The starting design was a 67-residue minibinder, with a short N-terminal strand leading into a helical body, and it had no well-defined position on its target, 8-oxo-dGTP diphosphatase. All structures and binding outcomes described here were predicted by computation, and none came from an experiment.

Target sequence: MRLTTLCYIEKDGKYLMLHRTKKKNDENHDKWIGVGGKFEPGESPDECLIREVKEETGLTLTTYQFRGIVTFCSDEWEDEYMHLFTATEFERRSQSDCVHEQVAKADCECPLYGELTECREGTLEWVDKEKVLSLPTWEGDHLFLERLLSDDPQFFSLKVVYEGEHLAKWTFY

Starting binder: QIEFSNEEYKGLSPAARKYLAAAVQAGNDSRRVDRVLRSLEAAGDPSAPALIRALRRHLRELREAEQ

Modelled complex:
Amino acid sequence: MRLTTLCYIEKDGKYLMLHRTKKKNDENHDKWIGVGGKFEPGESPDECLIREVKEETGLTLTTYQFRGIVTFCSDEWEDEYMHLFTATEFERRSQSDCVHEQVAKADCECPLYGELTECREGTLEWVDKEKVLSLPTWEGDHLFLERLLSDDPQFFSLKVVYEGEHLAKWTFY
Amino acid sequence: QIEFSNEEYKGLSPAARKYLAAAVQAGNDSRRVDRVLRSLEAAGDPSAPALIRALRRHLRELREAEQ
């Protein structure tokens, strides 16, 4: 059983999305996803969340919410419990943490100093929340994104069952 | 619980999907689920038969658990 986190970081009506653009054996190829990754041994969901966001974006989360658990089942991929979060406040990477010449030369004036080439899996982009459901995502991601975009999202449990890349069925608990 | 095949879900109109969202939000509150179901039935949405069946089953399960 894989244990993972996934986070939609929000600012100014946008979500920070990762566009998986690398052409290799990437199960997420050409899809848009949130920021996250696998637990390391002994990590809580919160610890994994904070570590993965820092590693992928350079941001240190300061306000986040645990929104739900998504059970992922597949005939091709390992079963997974994905711990889903949103985050609304964070500290940007300082200039001393920025290793990019171009970003350091520009004083890292972008909202996310570390978004340049550090995300080896693809490109980080801020996407308007009203456009997120139009992006190429896993089909099942629409189910929880619609919940997160609602006015008062409550904690949820969702199971999604895939046959290859096709969503076969799902259950809200 | 509320369970769908993806084909059933994709067949829901945008309006029917709002009823689904309300039912998911209602969770295990049988009175709220019942109100959502009654409103959905009254709307006469031709896309909703699978959702109506799912909510009727969910409501039945909730009422049995209350016994």

Each variant was compared with the parent sequence, meaning the best design up to that point. All changes were in the binder, and residues numbered above 100 belong to the target.

## Variant 1: N6Y

Predicted binding deteriorated after N6Y. The change put a large aromatic ring in place of a small amide at the start of the binder's first helix. Asparagine often suits the junction between a strand and a helix, so tyrosine may have disturbed the local backbone, but neither design was placed reliably enough to compare contacts.

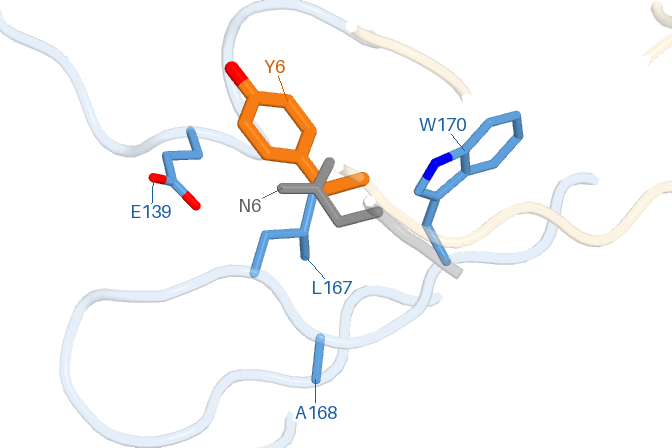
N6Y, with the old side chain in gray, the new one in orange, and target residues E139, L167, A168 and W170 in blue. Here and below, any dashes link polar atoms that lie close in one sampled model; the description keeps to bonds found in a majority of the models.

## Variant 2: N6I

The computed verdict on N6I was reduced binding. Isoleucine branches close to the backbone and has no side-chain group for hydrogen bonding, so it too may have fitted this junction poorly. The binder still had no settled position, and N6 stayed.

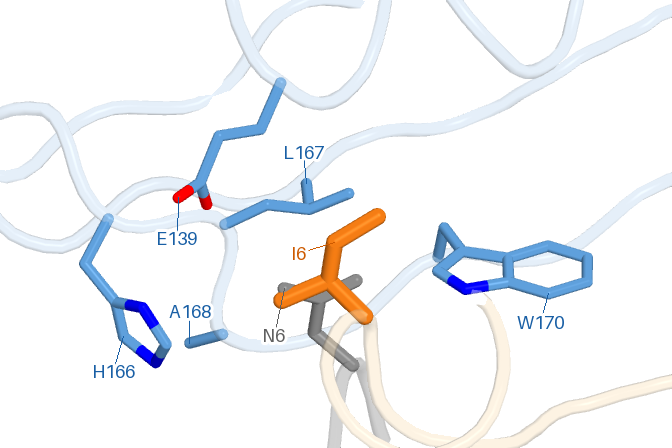
N6I beside target residues E139, H166, L167, A168 and W170.

## Variant 3: K10R and V24A

Against the parent sequence, the variant with K10R and V24A was predicted to be the weaker binder. K10R kept a positive charge in the first helix, while V24A trimmed a hydrophobic side chain in the second. With no dependable pose before or after, the loss could not be traced to a contact or to either change.

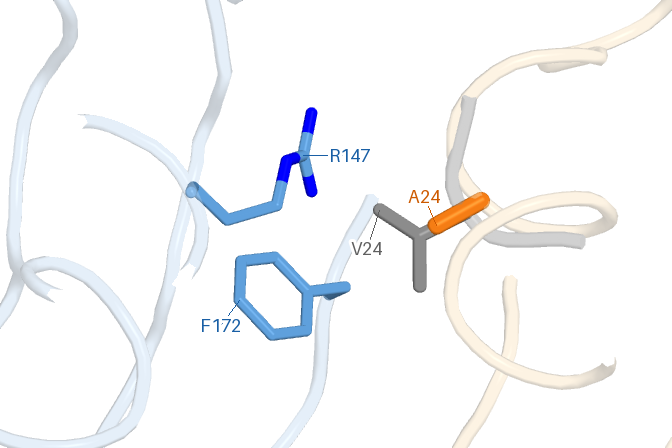
V24A with target residues R147 and F172.

## Variant 4: F4I and N6E

The variant carrying F4I and N6E was modelled to bind the target worse. The strand exchanged an aromatic ring for a branched aliphatic group, and the start of the first helix gained a negative charge. Isoleucine generally suits strands and glutamate the first turn of a helix, yet the binder's placement remained uncertain and offered no explanation.

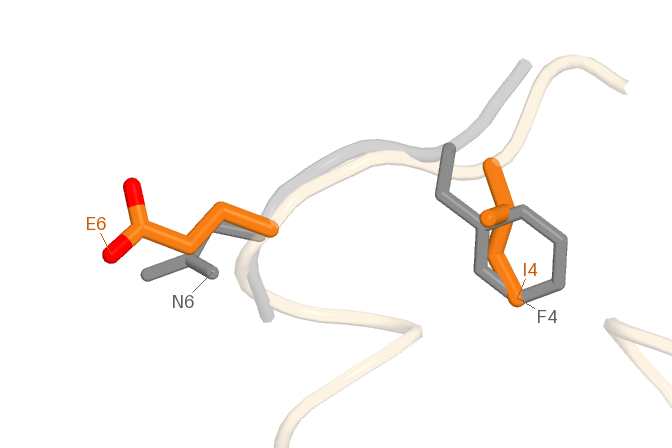
F4I and N6E, with the old binder laid onto the new pose and no target residue near enough to draw.

## Variant 5: R17L

With R17L introduced, predicted affinity fell. Leucine is a good helix former, but it removed a long, positively charged side chain from the second helix. That reach or charge may have been useful, although neither design docked clearly enough to show it. The starting design remained the parent sequence.

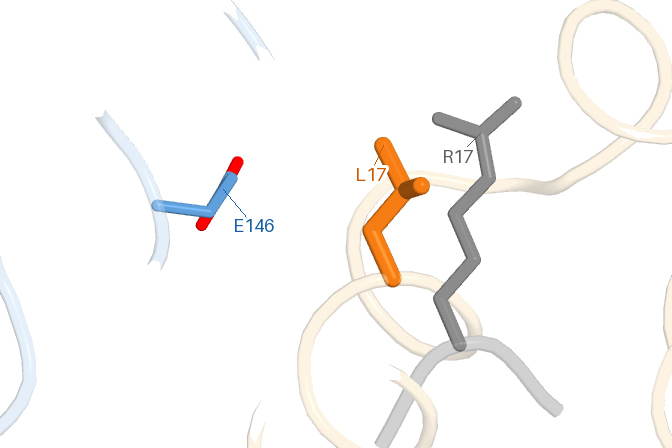
R17L and target residue E146.

## Variant 6: I2F and V24M

Modelled binding deteriorated after I2F and V24M. Both enlarged a hydrophobic side chain, one on the strand and one on the second helix. The added bulk brought no defined binding mode, and the effects of the two changes could not be separated.

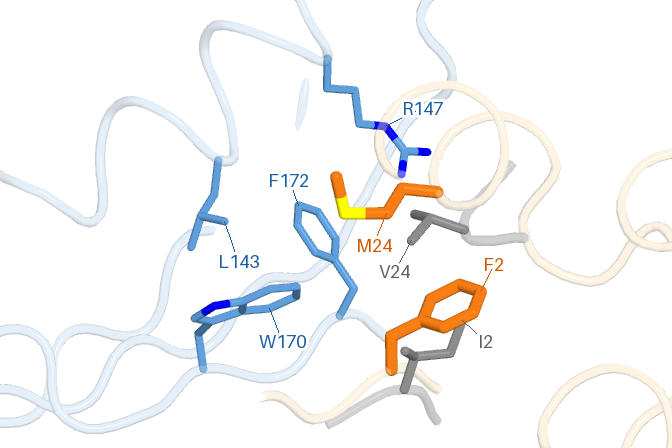
I2F and V24M with target residues L143, R147, W170 and F172.

## Variant 7: F4M

The verdict on F4M was greatly improved predicted binding. Where the parent sequence had no reliable pose, M4 now lay against target W170, and their backbones were hydrogen bonded, as happens when one strand pairs with another.

Methionine is hydrophobic but unbranched and flexible. It plausibly fitted against the tryptophan while letting the backbones approach, which a rigid phenylalanine ring may have hindered. Isoleucine had not achieved this in variant 4, although N6E clouded that comparison. F4M was carried forward into the new parent sequence.

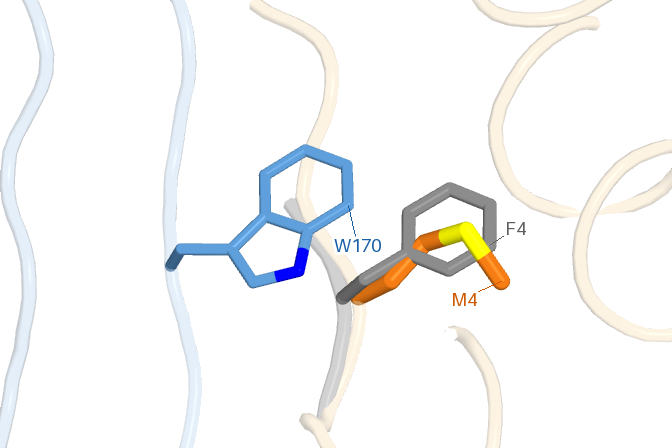
F4M next to target residue W170.

## Variant 8: E3T and S5E

Compared with the new parent sequence, the variant with E3T and S5E was expected to be by far the weaker binder. These strand positions flanked M4. E3 had formed a salt bridge with target K169 and had both hydrogen bonded to and rested against T171, while S5 had only grazed A168, K169 and W170.

After the changes, the defined pose was gone. Losing the salt bridge could have been responsible, as could placing a larger, charged residue so close to the target strand. This variant could not distinguish the two, and it was dropped.

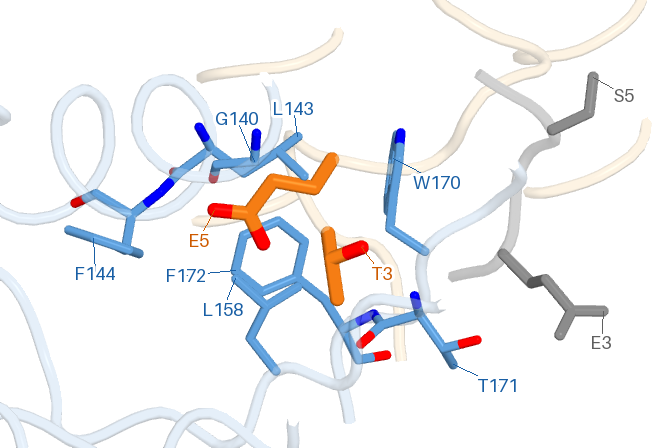
E3T and S5E, with the variant laid onto the earlier design's pose, among target residues including L143, F144, W170, T171 and F172.

## Variant 9: Q1G and Q25G

The variant with Q1G and Q25G was predicted to bind the target better. At the binder's N-terminus, Q1 had lain against target T171 and Y173, whereas G1 only brushed T171, F172 and Y173. In the second helix, Q25 had hydrogen bonded to target R147 and the backbone of D152, whereas G25 made only glancing contact with R147, D152 and Q154. The hydrogen bonds from binder E3 to T171 and from binder N6 to E139 also disappeared.

The contacts therefore did not explain the gain. Exposed hydrogen bonds often contribute little because water competes for them, and removing the glutamines may have let the binder settle more comfortably. Both glycines joined M4 in the parent sequence.

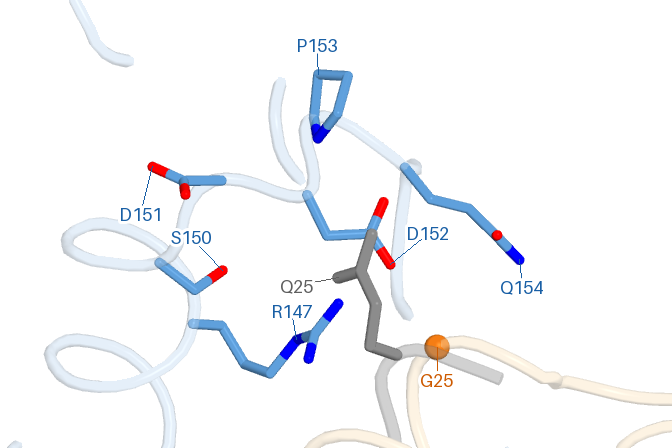
Q25G with target R147 and the stretch from S150 to Q154.

## Variant 10: N6M

Computed affinity fell sharply once N6M was introduced. In the parent sequence, N6 had nestled against target L167 and hydrogen bonded to its backbone, while also making a main-chain hydrogen bond with A168. With methionine there, the binder could no longer be placed reliably.

Together with the tyrosine and isoleucine results, this suggested that position 6 needed a compact polar residue, perhaps to shape the backbone where the binder's strand ended. N6 was retained.

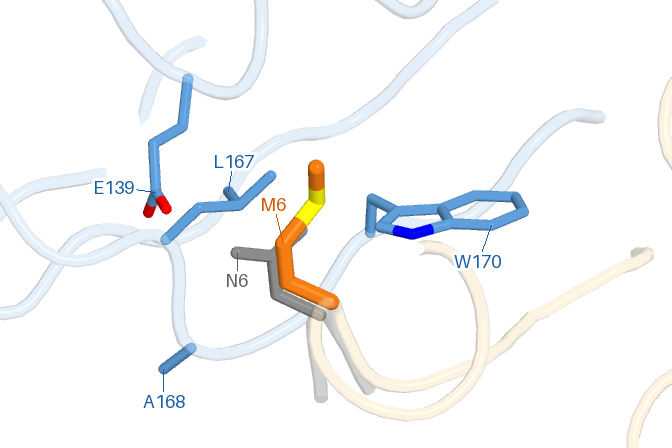
N6M among target residues E139, L167, A168 and W170.

## Variant 11: L20H and A21L

Predicted binding deteriorated severely after L20H and A21L, both in the second helix. L20 had leaned on target W170, and H20 contacted both W170 and F172. A21 had made a backbone hydrogen bond to target R147, whereas L21 merely skimmed E146. Elsewhere, binder N6 gained a hydrogen bond to E139 and contact with W170, but binder Y9 lost its packing against L143.

Burying a polar histidine where leucine had been may have been costly, and the altered contacts at N6 and Y9 hinted that the binder had shifted. Neither change could be blamed alone, and neither was kept.

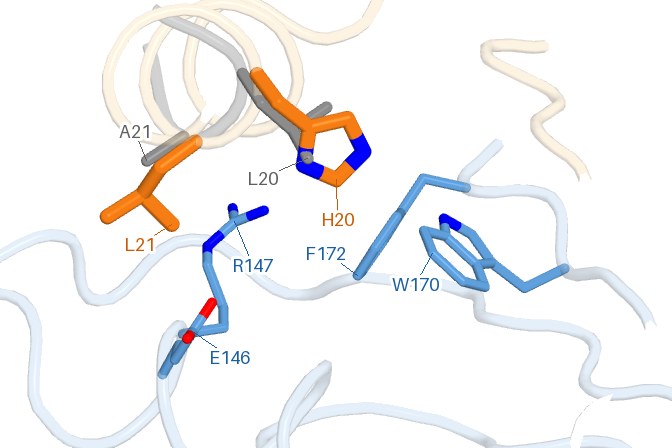
L20H and A21L with target residues E146, R147, W170 and F172.

## Variant 12: G1W and V24W

For G1W with V24W, the modelled verdict was greatly reduced binding. G1 had scarcely met the target, but V24 had fitted against R147 and F172. With both tryptophans present, the binder lost its defined position. An indole ring could easily have overfilled a space suited to valine, although the bulky new N-terminus may also have contributed.

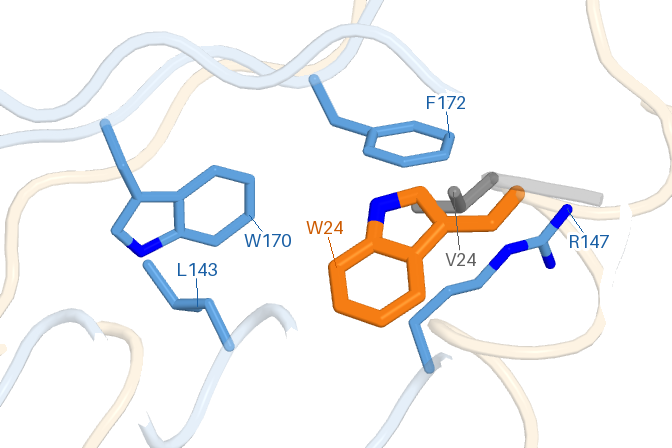
V24W with target residues L143, R147, W170 and F172.

## Variant 13: E3R and R32L

Relative to the parent sequence, the variant with E3R and R32L was predicted to be much the weaker binder. R3 still lay against target T171, but the salt bridge to K169 was gone, as was the backbone hydrogen bond from binder A21 to R147. Position 32, in the third helix, had no persistent target contact with either side chain.

Placing a positive charge beside K169 was the more obvious liability. However, R32L could have acted through the binder's own fold, so the cause was not isolated. Both changes were discarded.

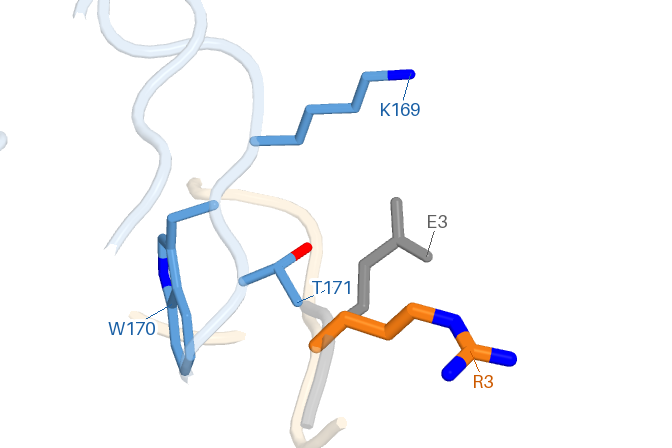
E3R alongside target residues K169, W170 and T171.

## Variant 14: V24R

The V24R variant was computed to bind the target far worse. Valine's packing against target R147 and F172 gave way to a complex with no dependable pose. Arginine would have brought both length and a positive charge up against R147. Variants containing alanine, methionine or tryptophan here had also lost ground, each with a second change, which was consistent with a snug site for a modest hydrophobic group.

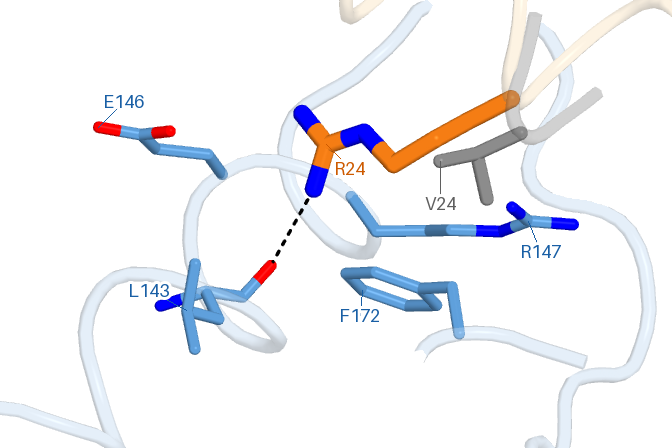
V24R near target residues L143, E146, R147 and F172.

## Variant 15: G1W and N6I

With G1W and N6I introduced, expected affinity fell steeply. G1 had made only marginal contacts, while N6 had hydrogen bonded to the target backbone at L167 and A168, and the variant had no clear placement. N6I had already been unfavorable alone, making it a reasonable suspect. G1W, present in two poor pairs, had not been tested separately. The parent sequence stood.

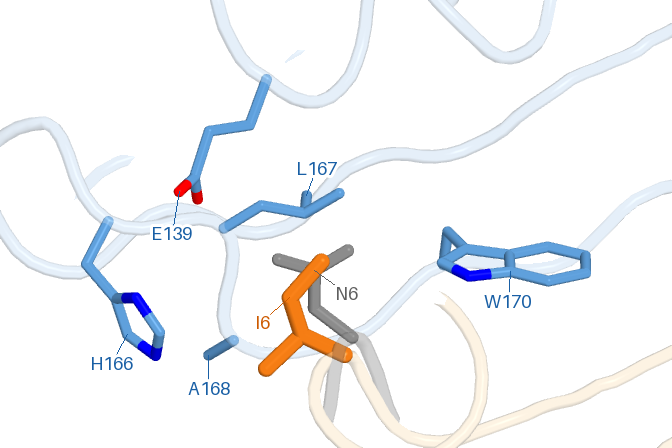
N6I with target residues E139, H166, L167, A168 and W170.

## Variant 16: E3T and A21M

Predicted binding improved after E3T and A21M. On the strand, T3 gave up the salt bridge to target K169, but stayed against T171 and formed a hydrogen bond with it. On the second helix, A21's backbone hydrogen bond to R147 was replaced by M21 packing across target E146, R147, S150 and F172. Binder Y9 gained packing and a hydrogen bond with H142, and binder R17 came to rest on E146, while N6 lost its hydrogen bond to the L167 backbone.

Threonine favors strands, and flexible methionine can follow a surface formed by an aromatic ring and the aliphatic parts of charged side chains. Either or both could have supplied the gain, and both were kept. The result showed that the K169 salt bridge was dispensable in this setting, and made S5E the likelier problem in variant 8, although the backgrounds differed.

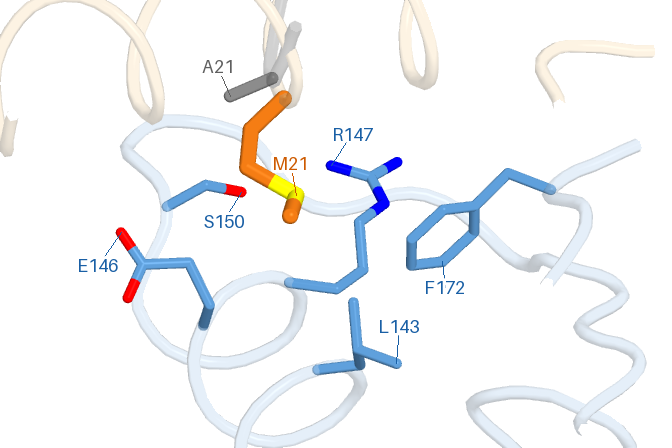
A21M with target residues L143, E146, R147, S150 and F172.

## The resulting design

The best design overall was variant 16, carrying Q1G, E3T, F4M, A21M and Q25G. It was predicted to bind far better than the starting design, with a well-defined interface.

Final binder: GITMSNEEYKGLSPAARKYLMAAVGAGNDSRRVDRVLRSLEAAGDPSAPALIRALRRHLRELREAEQ

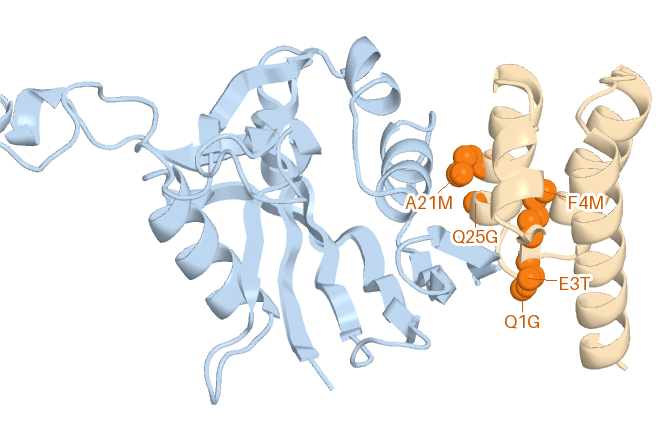
The whole final complex, with the target in pale blue, the binder in pale orange, and side chains that differ from the start as orange spheres.

## What this target wants from a binder

The predictions favored a binder that paired a strand with the target's L167 to F172 strand, through main-chain hydrogen bonds from I2 to F172, M4 to W170 and N6 to A168. The clearest preferences were flexible, hydrophobic methionine at position 4 and compact, polar asparagine at position 6. Position 3 accommodated glutamate reaching to K169 or threonine bonding to T171.

They also favored helices covering target W170, F172 and the neighboring target helix. Binder Y9 offered a ring to H142, L143 and W170 and a hydrogen bond to H142, while the long R17 side chain met E146. L20, M21 and V24 supplied hydrophobic packing, with flexibility apparently useful at 21 and modest size at 24. Glycines at 1 and 25, taken together, did better than glutamines despite making less contact.

The single changes argued against phenylalanine at 4, larger hydrophobic residues at 6, leucine at 17 and arginine at 24. Less directly, the paired changes warned against positive charge at 3, glutamate at 5, histidine at 20 with leucine at 21, and tryptophan at 1 or 24.